Substitutions at a nanobody's interface with a helix-turn-helix protein

The starting design is a 118-residue nanobody seated on a mostly helical surface of a helix-turn-helix DNA binding domain protein from Caudoviricetes. All structures and binding effects here come from computation, not experiment.

Target: MTSRETVEAAEKAWQTARFIDDRLGQPDPNRLRMWVDMFSRTNVHPDEAVEAVKAWYAVGGRDRVIQPGDICAGVRDLRRAAIERDHAASLAAQPAVTTDPQLGIPIAGADGEPIWPAYDVDDAGNYTCDTCHAEPDQACVNLATNMTRKIPCASRLLKARRAAKHT

Starting design: EVQLQASGGGLVQPGGSLRLSCAASGITSRIALLSWYRQAPGKQREVVATITDSGLTVYQDSVEGRFTISRDMAKNTVYLQMNSLKPEDTAVYFCNALVVGGSPEEYWGQGTQVTVSS

A model of the two together, with the target as the first chain:
Amino acid sequence: MTSRETVEAAEKAWQTARFIDDRLGQPDPNRLRMWVDMFSRTNVHPDEAVEAVKAWYAVGGRDRVIQPGDICAGVRDLRRAAIERDHAASLAAQPAVTTDPQLGIPIAGADGEPIWPAYDVDDAGNYTCDTCHAEPDQACVNLATNMTRKIPCASRLLKARRAAKHT
Amino acid sequence: EVQLQASGGGLVQPGGSLRLSCAASGITSRIALLSWYRQAPGKQREVVATITDSGLTVYQDSVEGRFTISRDMAKNTVYLQMNSLKPEDTAVYFCNALVVGGSPEEYWGQGTQVTVSS
């Protein structure tokens, strides 16, 4: 994740919080530095940060100002939900369970060293993953564990298959 | 690595102005924040102003309205324009870079003395 993305995440999260919570003003240098530092440690993306702020305040009855730890926790929750949706989509895309061991059913969600031939399917490794945001030539990451996935996320495979059909 | 070279300090009368410069070199593309800190004798080092990669500026309350942080992207240089200087602004000023894209790391320039004599 780039320095620009990390800074953007902190800036957008702060501005989003200011629009909701009148107790926030301009950031001071110490607080801005802490938000950038904390977001960089967990690779918080700008859209994740903004959504986490909105989700935190949407609960209602908040009697304190949002802190960067609340945003990091919210991002973790958003990532967990996204992984659960991706896993469910992967299972729904598979045929019904069979007794045929020769199908080579992919190990959805498995953590470990990348199985690079799996990333070559429809050139899936050449596409950005919509689930974990892996860049081209990078392995997908399990956002809940922060470990590499043996195979690409289902969304990346589906994206690549759709692109292959159009060529 | 990032290397920082600060300059521009000096002696000035109260109400005067100075402009500090800090040239950054090395792997500057990973710099998220550039800041000016100061340390008065017998006091802890404190942040004065920060500029982000996007150009957002933030200031310590005691200098807001008097100091302006800016940068020249082509020269990889950050500036601190100090106006309406007061004796309490007397300190050694340091530039600082926060680098991200891995574990956060910070880098410091050498200090430059600013003295505001009454």
């Amino acid at each position: 994740m780039t320095s620009r993305e990390t800074v953007e995440a902190a800036e957008k999260a702060w501005q989003t919080a200011r629009f909701i919570d009148d107790r926030l003003g301009q950031p001071d240098p110490n607080r801005l530095r802490m938000w950038v530092d904390m977001f960089s440690r967990t690779n918080v993306h700008p859209d994740e940060a903004v959504e986490a702020v909105k989700a935190w305040y949407a609960v209602g009855g908040r009697d304190r100002v949002i802190q960067p730890g609340d945003i990091c926790a919210g991002v973790r929750d958003l990532r967990r939900a996204a992984i659960e949706r991706d896993h469910a989509a992967s299972l729904a895309a598979q045929p019904a369970v069979t007794t045929d061991p020769q199908l080579g059913i992919p190990i959805a969600g498995a953590d470990g060293e990348p199985i690079w031939p799996a990333y070559d399917v429809d050139d899936a490794g050449n596409y950005t993953c919509d689930t974990c945001h892996a860049e081209p030539d990078q392995a997908c990451v399990n956002l809940a564990t922060n470990m590499t996935r043996k195979i690409p996320c289902a969304s990346r495979l589906l994206k690549a298959r759709r692109a292959a059909k159009h060529t | 690595e990032v290397q920082l070279q600060a300059s521009g300090g000096g002696l000035v009368q109260p109400g005067g102005s100075l402009r500090l410069s800090c040239a950054a070199s090395g792997i500057t593309s990973r710099i998220a924040l550039l800041s000016w800190y100061r340390q008065a004798p017998g006091k802890q080092r404190e942040v004065v102003a920060t500029i982000t990669d996007s150009g957002l500026t933030v200031y310590q309350d005691s200098v807001e309205g008097r100091f302006t942080i800016s940068r020249d992207m082509a020269k990889n240089t950050v500036y601190l324009q100090m106006n309406s200087l007061k004796p309490e602004d007397t300190a050694v000023y340091f530039c600082n870079a926060l680098v991200v894209g891995g574990s956060p790391e910070e880098y410091w320039g050498q200090g430059t003395q600013v003295t505001v004599s009454s």

Numbering runs sequentially along each chain, and residues belong to the binder unless labelled as the target's. CDR1 meets target Ser3, Arg33 and Val36. CDR2 hydrogen-bonds to target Ser3, Arg4 and Glu11 and covers the loop around target Pro29. CDR3 lies along the target helix bearing Arg33, Val36, Asp37, Ser40 and Arg41. Each round alters the incumbent, the best design so far.

1. Do S29G, T50V, T52F and G101T tighten or loosen binding? Ser29's backbone hydrogen-bonds to target Ser3, while Thr52 touches target Val7 and bonds to target Glu11. Thr50 and Gly101 make marginal contact. Prediction: greatly loosened. No reliable pose emerges. Phenylalanine cannot replace threonine's hydrogen bond, which may contribute.

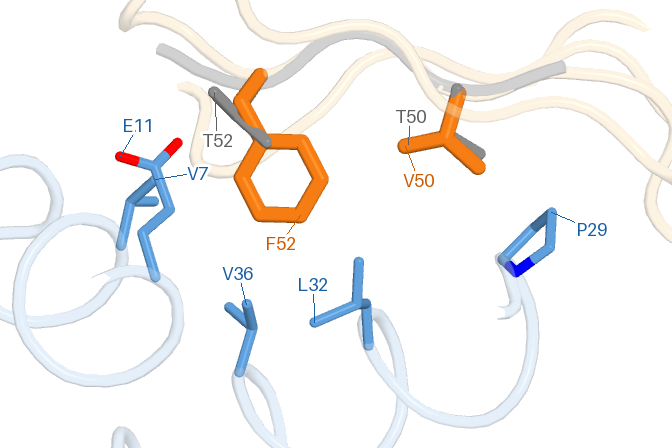
T52F and T50V near target Val7, Glu11 and Pro29, with old side chains gray, new ones orange and target residues blue. The close-ups each come from a single predicted structure, whose polar contacts are dashed; only those that persist from model to model count as bonds in the text.

2. Do L33M, D53S, S54Y and Y59G help or hurt? Leu33 rests against target Arg33 and Val36, Asp53 hydrogen-bonds to target Ser3 and Arg4, Ser54 bonds to target Glu11, and Tyr59 grazes target Pro29. Prediction: they hurt badly. The binder's placement becomes uncertain, perhaps because CDR2's hydrogen bonds are disturbed.

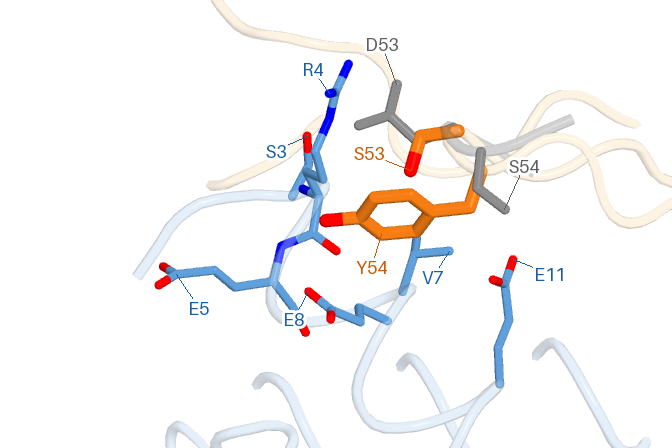
S54Y and D53S, overlaid on the earlier pose, near target Ser3, Arg4 and Glu11.

3. Do D53N and L98F improve on the incumbent? Asp53 bonds to target Ser3 and Arg4, and Leu98 contacts target Arg33 and Val36. Prediction: yes, binding improves, and both carry forward. Asn53 hydrogen-bonds to target Ser3, backbone included, and meets target Val7, while Phe98 covers target Val36 and Asp37. An amide donates as well as accepts hydrogen bonds, which may suit this spot, though either substitution could be responsible.

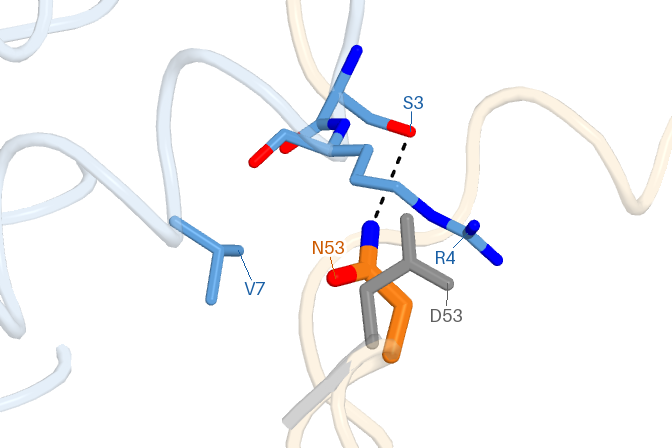
D53N beside target Ser3, Arg4 and Val7.

4. With R30K and L56D, is binding tighter or looser? Arg30 skims target Ser3, and Leu56 leans on target Glu11. Prediction: far looser, by the look of it. Lys30 reaches target Asp120 and Asp137, but Asp56 puts a negative charge beside target Glu11. That repulsion plausibly outweighs the new contacts.

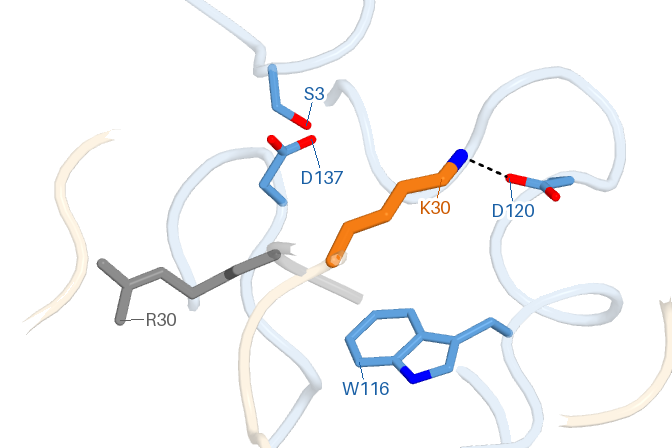
R30K, with the old binder overlaid on the new pose, near target Ser3, Asp120 and Asp137.

5. Do L33T, N53G, S54W and F98Y hurt or help? Leu33 and Phe98 share target Val36, while Asn53 and Ser54 hydrogen-bond to target Ser3 and Glu11 respectively. Prediction: they hurt severely. There is no dependable pose, and with polar and hydrophobic contacts both altered, the cause stays open.

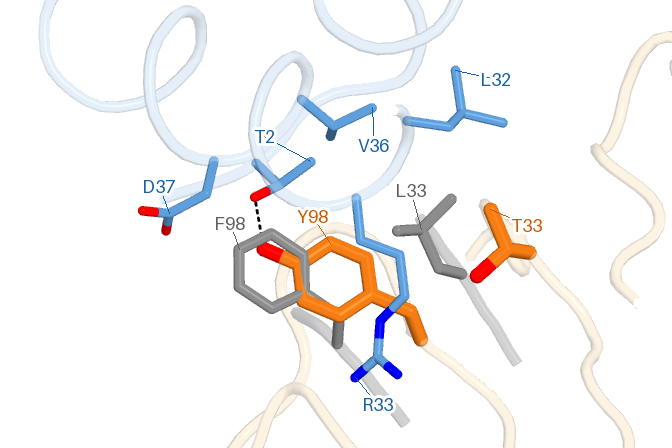
F98Y and L33T near target Arg33, Val36 and Asp37.

6. Does the N53D, E105Y version bind better? Asn53 engages target Ser3 and Val7, and Glu105 forms a salt bridge with target Arg41, close to target Asp37. Prediction: no, binding declines sharply. Asp53 merely rests against target Arg4, and Tyr105 hardly reaches target Arg33. Lost hydrogen bonds to target Ser3 probably contribute.

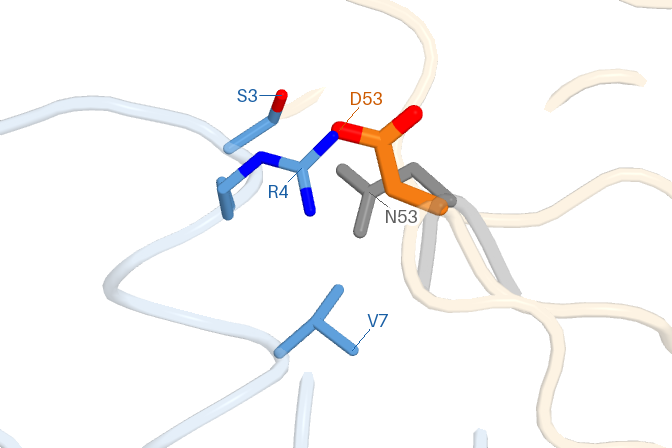
N53D beside target Ser3, Arg4 and Val7.

7. Do N53S and P104T tighten or loosen binding? Asn53 bonds to target Ser3, while Pro104 now lacks a steady partner. Prediction: loosened. Thr104 hydrogen-bonds to target Asp37, but Ser53 only brushes target Ser3, Arg4 and Val7. Serine seems too short to stand in for asparagine.

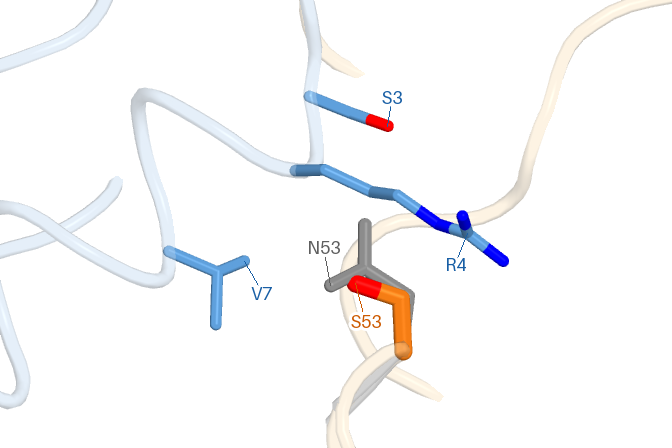
N53S beside target Ser3, Arg4 and Val7.

8. Do T50E and V58I help or hurt? Thr50 grazes target Pro29, and Val58 nestles among target Pro27, Asp28, Pro29 and Leu32. Prediction: they hurt greatly. Glu50 gains a salt bridge with target Arg33, but Ile58 keeps only the prolines, and Leu33 and Phe98 lose target Val36. The larger side chains may unsettle a close fit.

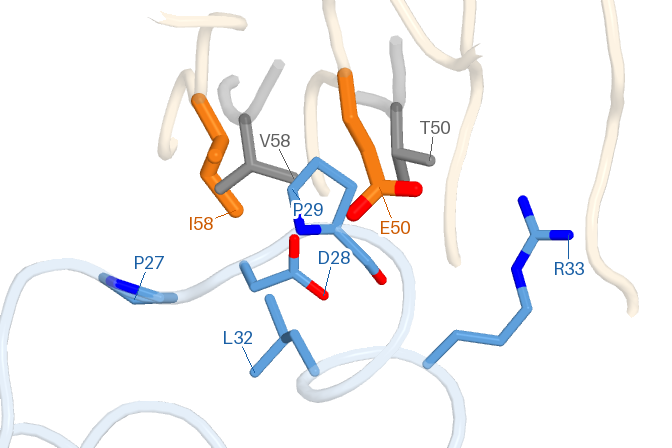
V58I and T50E near target Pro27, Pro29, Leu32 and Arg33.

9. Is binding improved by T52E, S54D, V58A and F98L? Thr52 and Ser54 hydrogen-bond to target Glu11, Val58 covers the target's Pro29 loop, and Phe98 meets target Val36 and Asp37. Prediction: no, it falls steeply. No trustworthy pose results. Carboxylates replacing hydroxyls would likely repel target Glu11.

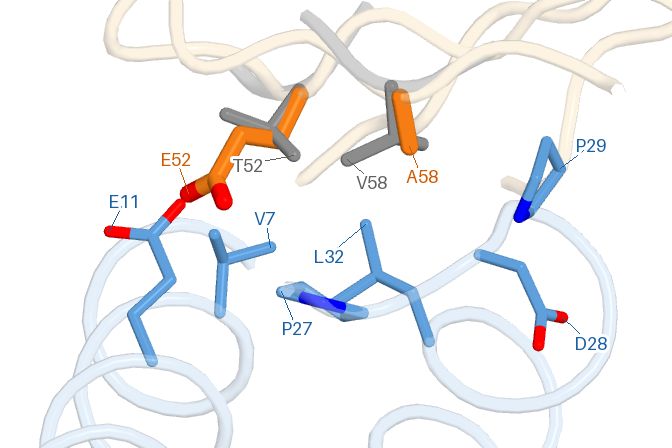
V58A and T52E, overlaid on the earlier pose, near target Glu11, Pro29 and Leu32.

10. With I31V and V58N, does binding tighten or loosen? Ile31 skims target Ser3, and Val58 fits against the target's Pro29 loop and Leu32. Prediction: it loosens drastically. The pose is unresolved. A polar amide on this largely nonpolar patch is the likelier cause.

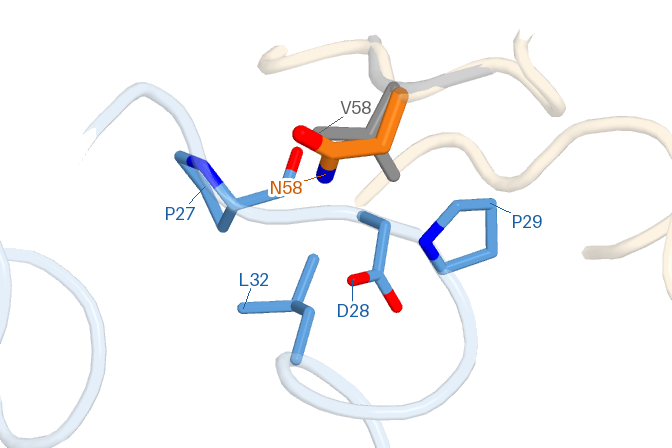
V58N, overlaid on the earlier pose, near target Pro27, Asp28, Pro29 and Leu32.

11. Do R30P, N53S, V100I and G102S hurt or help? Target Ser3 is grazed by Arg30 and hydrogen-bonded by Asn53. Val100 contacts target Ser3, Thr6 and Ser40, and Gly102 has no lasting contact. Prediction: they hurt. The Pro30 and Ile100 backbones bond to target Ser3, but Ser53 scarcely reaches it and Val58 loses target Pro27 and Asp28. These losses may dominate.

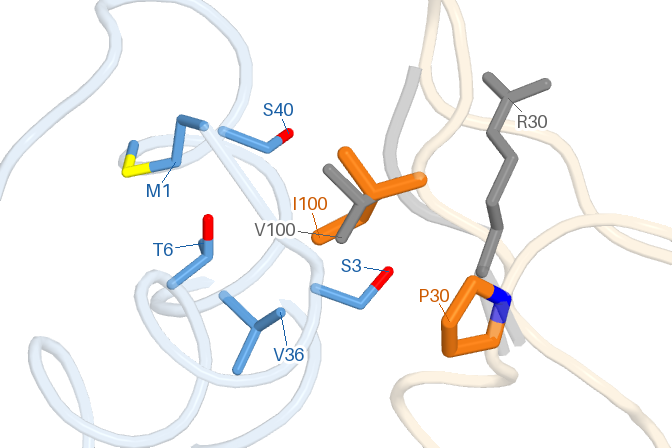
V100I and R30P near target Ser3, Thr6 and Ser40.

12. Do R30L, A32M, T52R and N53M improve binding? Arg30 and Ala32 touch the target lightly, while Thr52 and Asn53 flank target Val7 and bond to target Glu11 and Ser3 respectively. Prediction: no, it declines heavily. No clear pose appears. Arginine could in principle pair with target Glu11, but long side chains may crowd this helix.

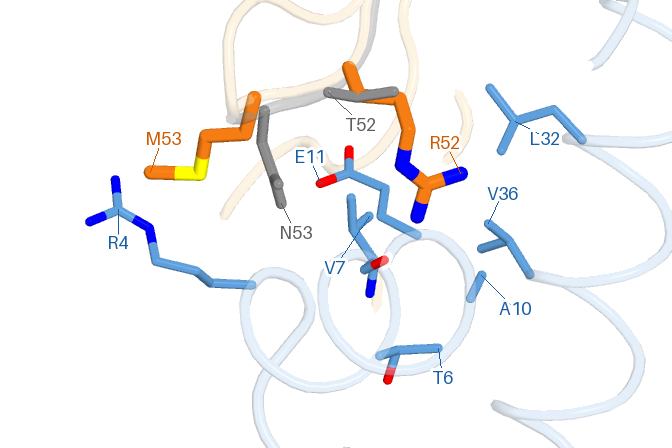
T52R and N53M, overlaid on the earlier pose, near target Arg4, Val7 and Glu11.

13. Do R30S, F98M, V100I and G102S tighten or loosen binding? Phe98 contacts target Val36 and Asp37, and Val100 meets target Ser3, Thr6 and Ser40. Arg30 and Gly102 make little or no contact. Prediction: tightened, giving a new incumbent. The replacements keep the same partners, Pro104 regains target Asp37 and Arg41, and Glu105 leaves both. Flexible methionine may let CDR3 settle, though its effect is not isolated.

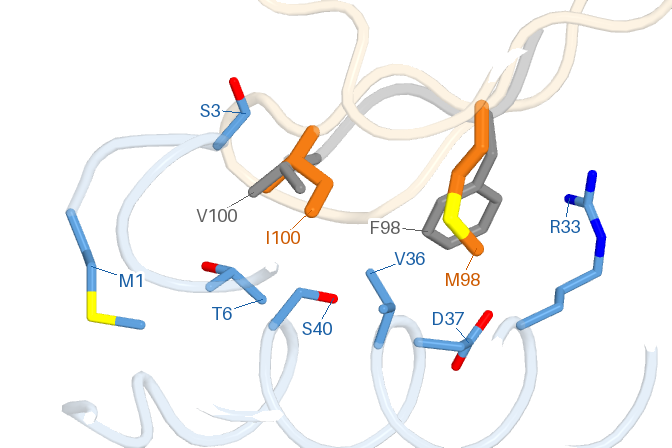
V100I and F98M near target Ser3, Thr6, Val36, Asp37 and Ser40.

14. Do I31Q and S54Y help or hurt? Ile31 brushes target Ser3, and Ser54 hydrogen-bonds to target Glu11. Prediction: they hurt badly. The binder cannot be placed reliably. Tyrosine keeps a hydroxyl, but its ring probably carries it too far out to replace serine's.

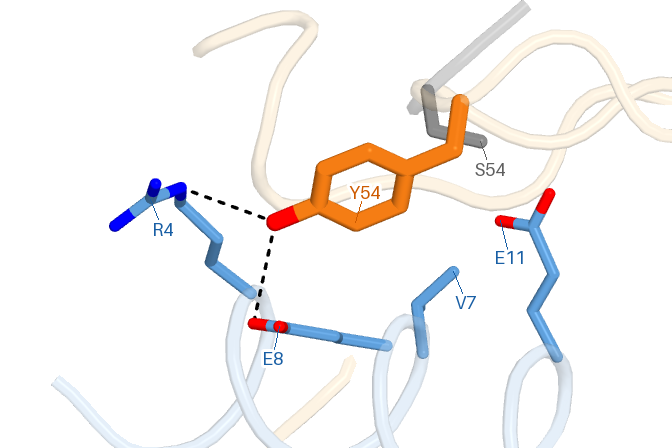
S54Y near target Arg4, Val7, Glu8 and Glu11.

15. Does the S35Y, I100N version bind better? Ser35 has no consistent partner, and Ile100 lies against target Ser3, Thr6 and Ser40. Prediction: no, far worse. Without a credible pose, contacts cannot show whether tyrosine's bulk or the asparagine is responsible.

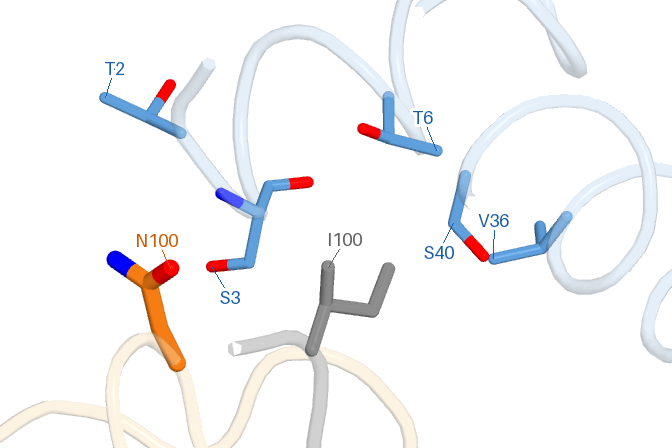
I100N, overlaid on the earlier pose, near target Ser3, Thr6 and Ser40.

16. With I100S and E106D, is binding tightened or loosened? Ile100 touches target Ser3, Thr6 and Ser40, and Glu106 lies against target Arg33 in a salt bridge. Prediction: tightened, and both are kept. Ser100 touches only target Ser3, Asp106 retains the bridge, and Gly101's backbone gains a hydrogen bond to target Ser40. Shorter side chains may let the loop draw closer.

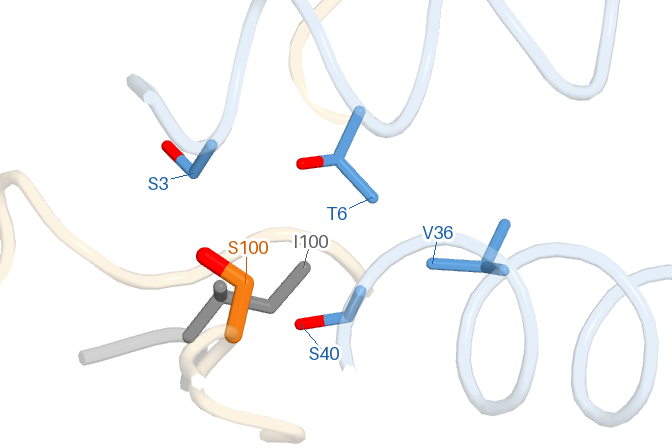
I100S near target Ser3, Thr6, Val36 and Ser40.

The best design overall comes from round 16. It carries R30S, D53N, L98M, V100S, G102S and E106D, has a confidently modelled interface, and is predicted to bind far better than the start.

Final design: EVQLQASGGGLVQPGGSLRLSCAASGITSSIALLSWYRQAPGKQREVVATITNSGLTVYQDSVEGRFTISRDMAKNTVYLQMNSLKPEDTAVYFCNAMVSGSSPEDYWGQGTQVTVSS

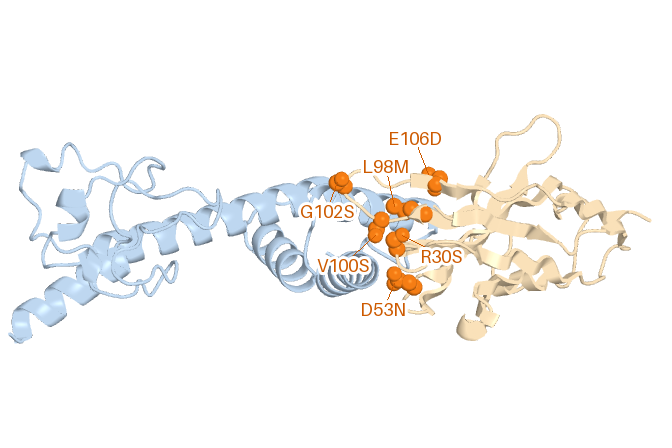
The final complex, with the target pale blue, the binder pale orange and side chains changed from the start as orange spheres.

The predictions favor compact, neutral hydrogen-bonding residues in CDR2: Asn53 for target Ser3 and Arg4, and Thr52 and Ser54 for target Glu11, with Leu56 alongside. They favor hydrophobic contact from Val58 at the target's Pro29 loop, and from Leu33 and Met98 at target Arg33 and Val36. An acid at position 106 pairs with target Arg33, and position 100 can be as small as serine.

Because substitutions come in groups, the warnings are inferences: avoid acids or bulky residues facing target Glu11, replacements for Asn53 or Val58, and new salt bridges that cost existing packing.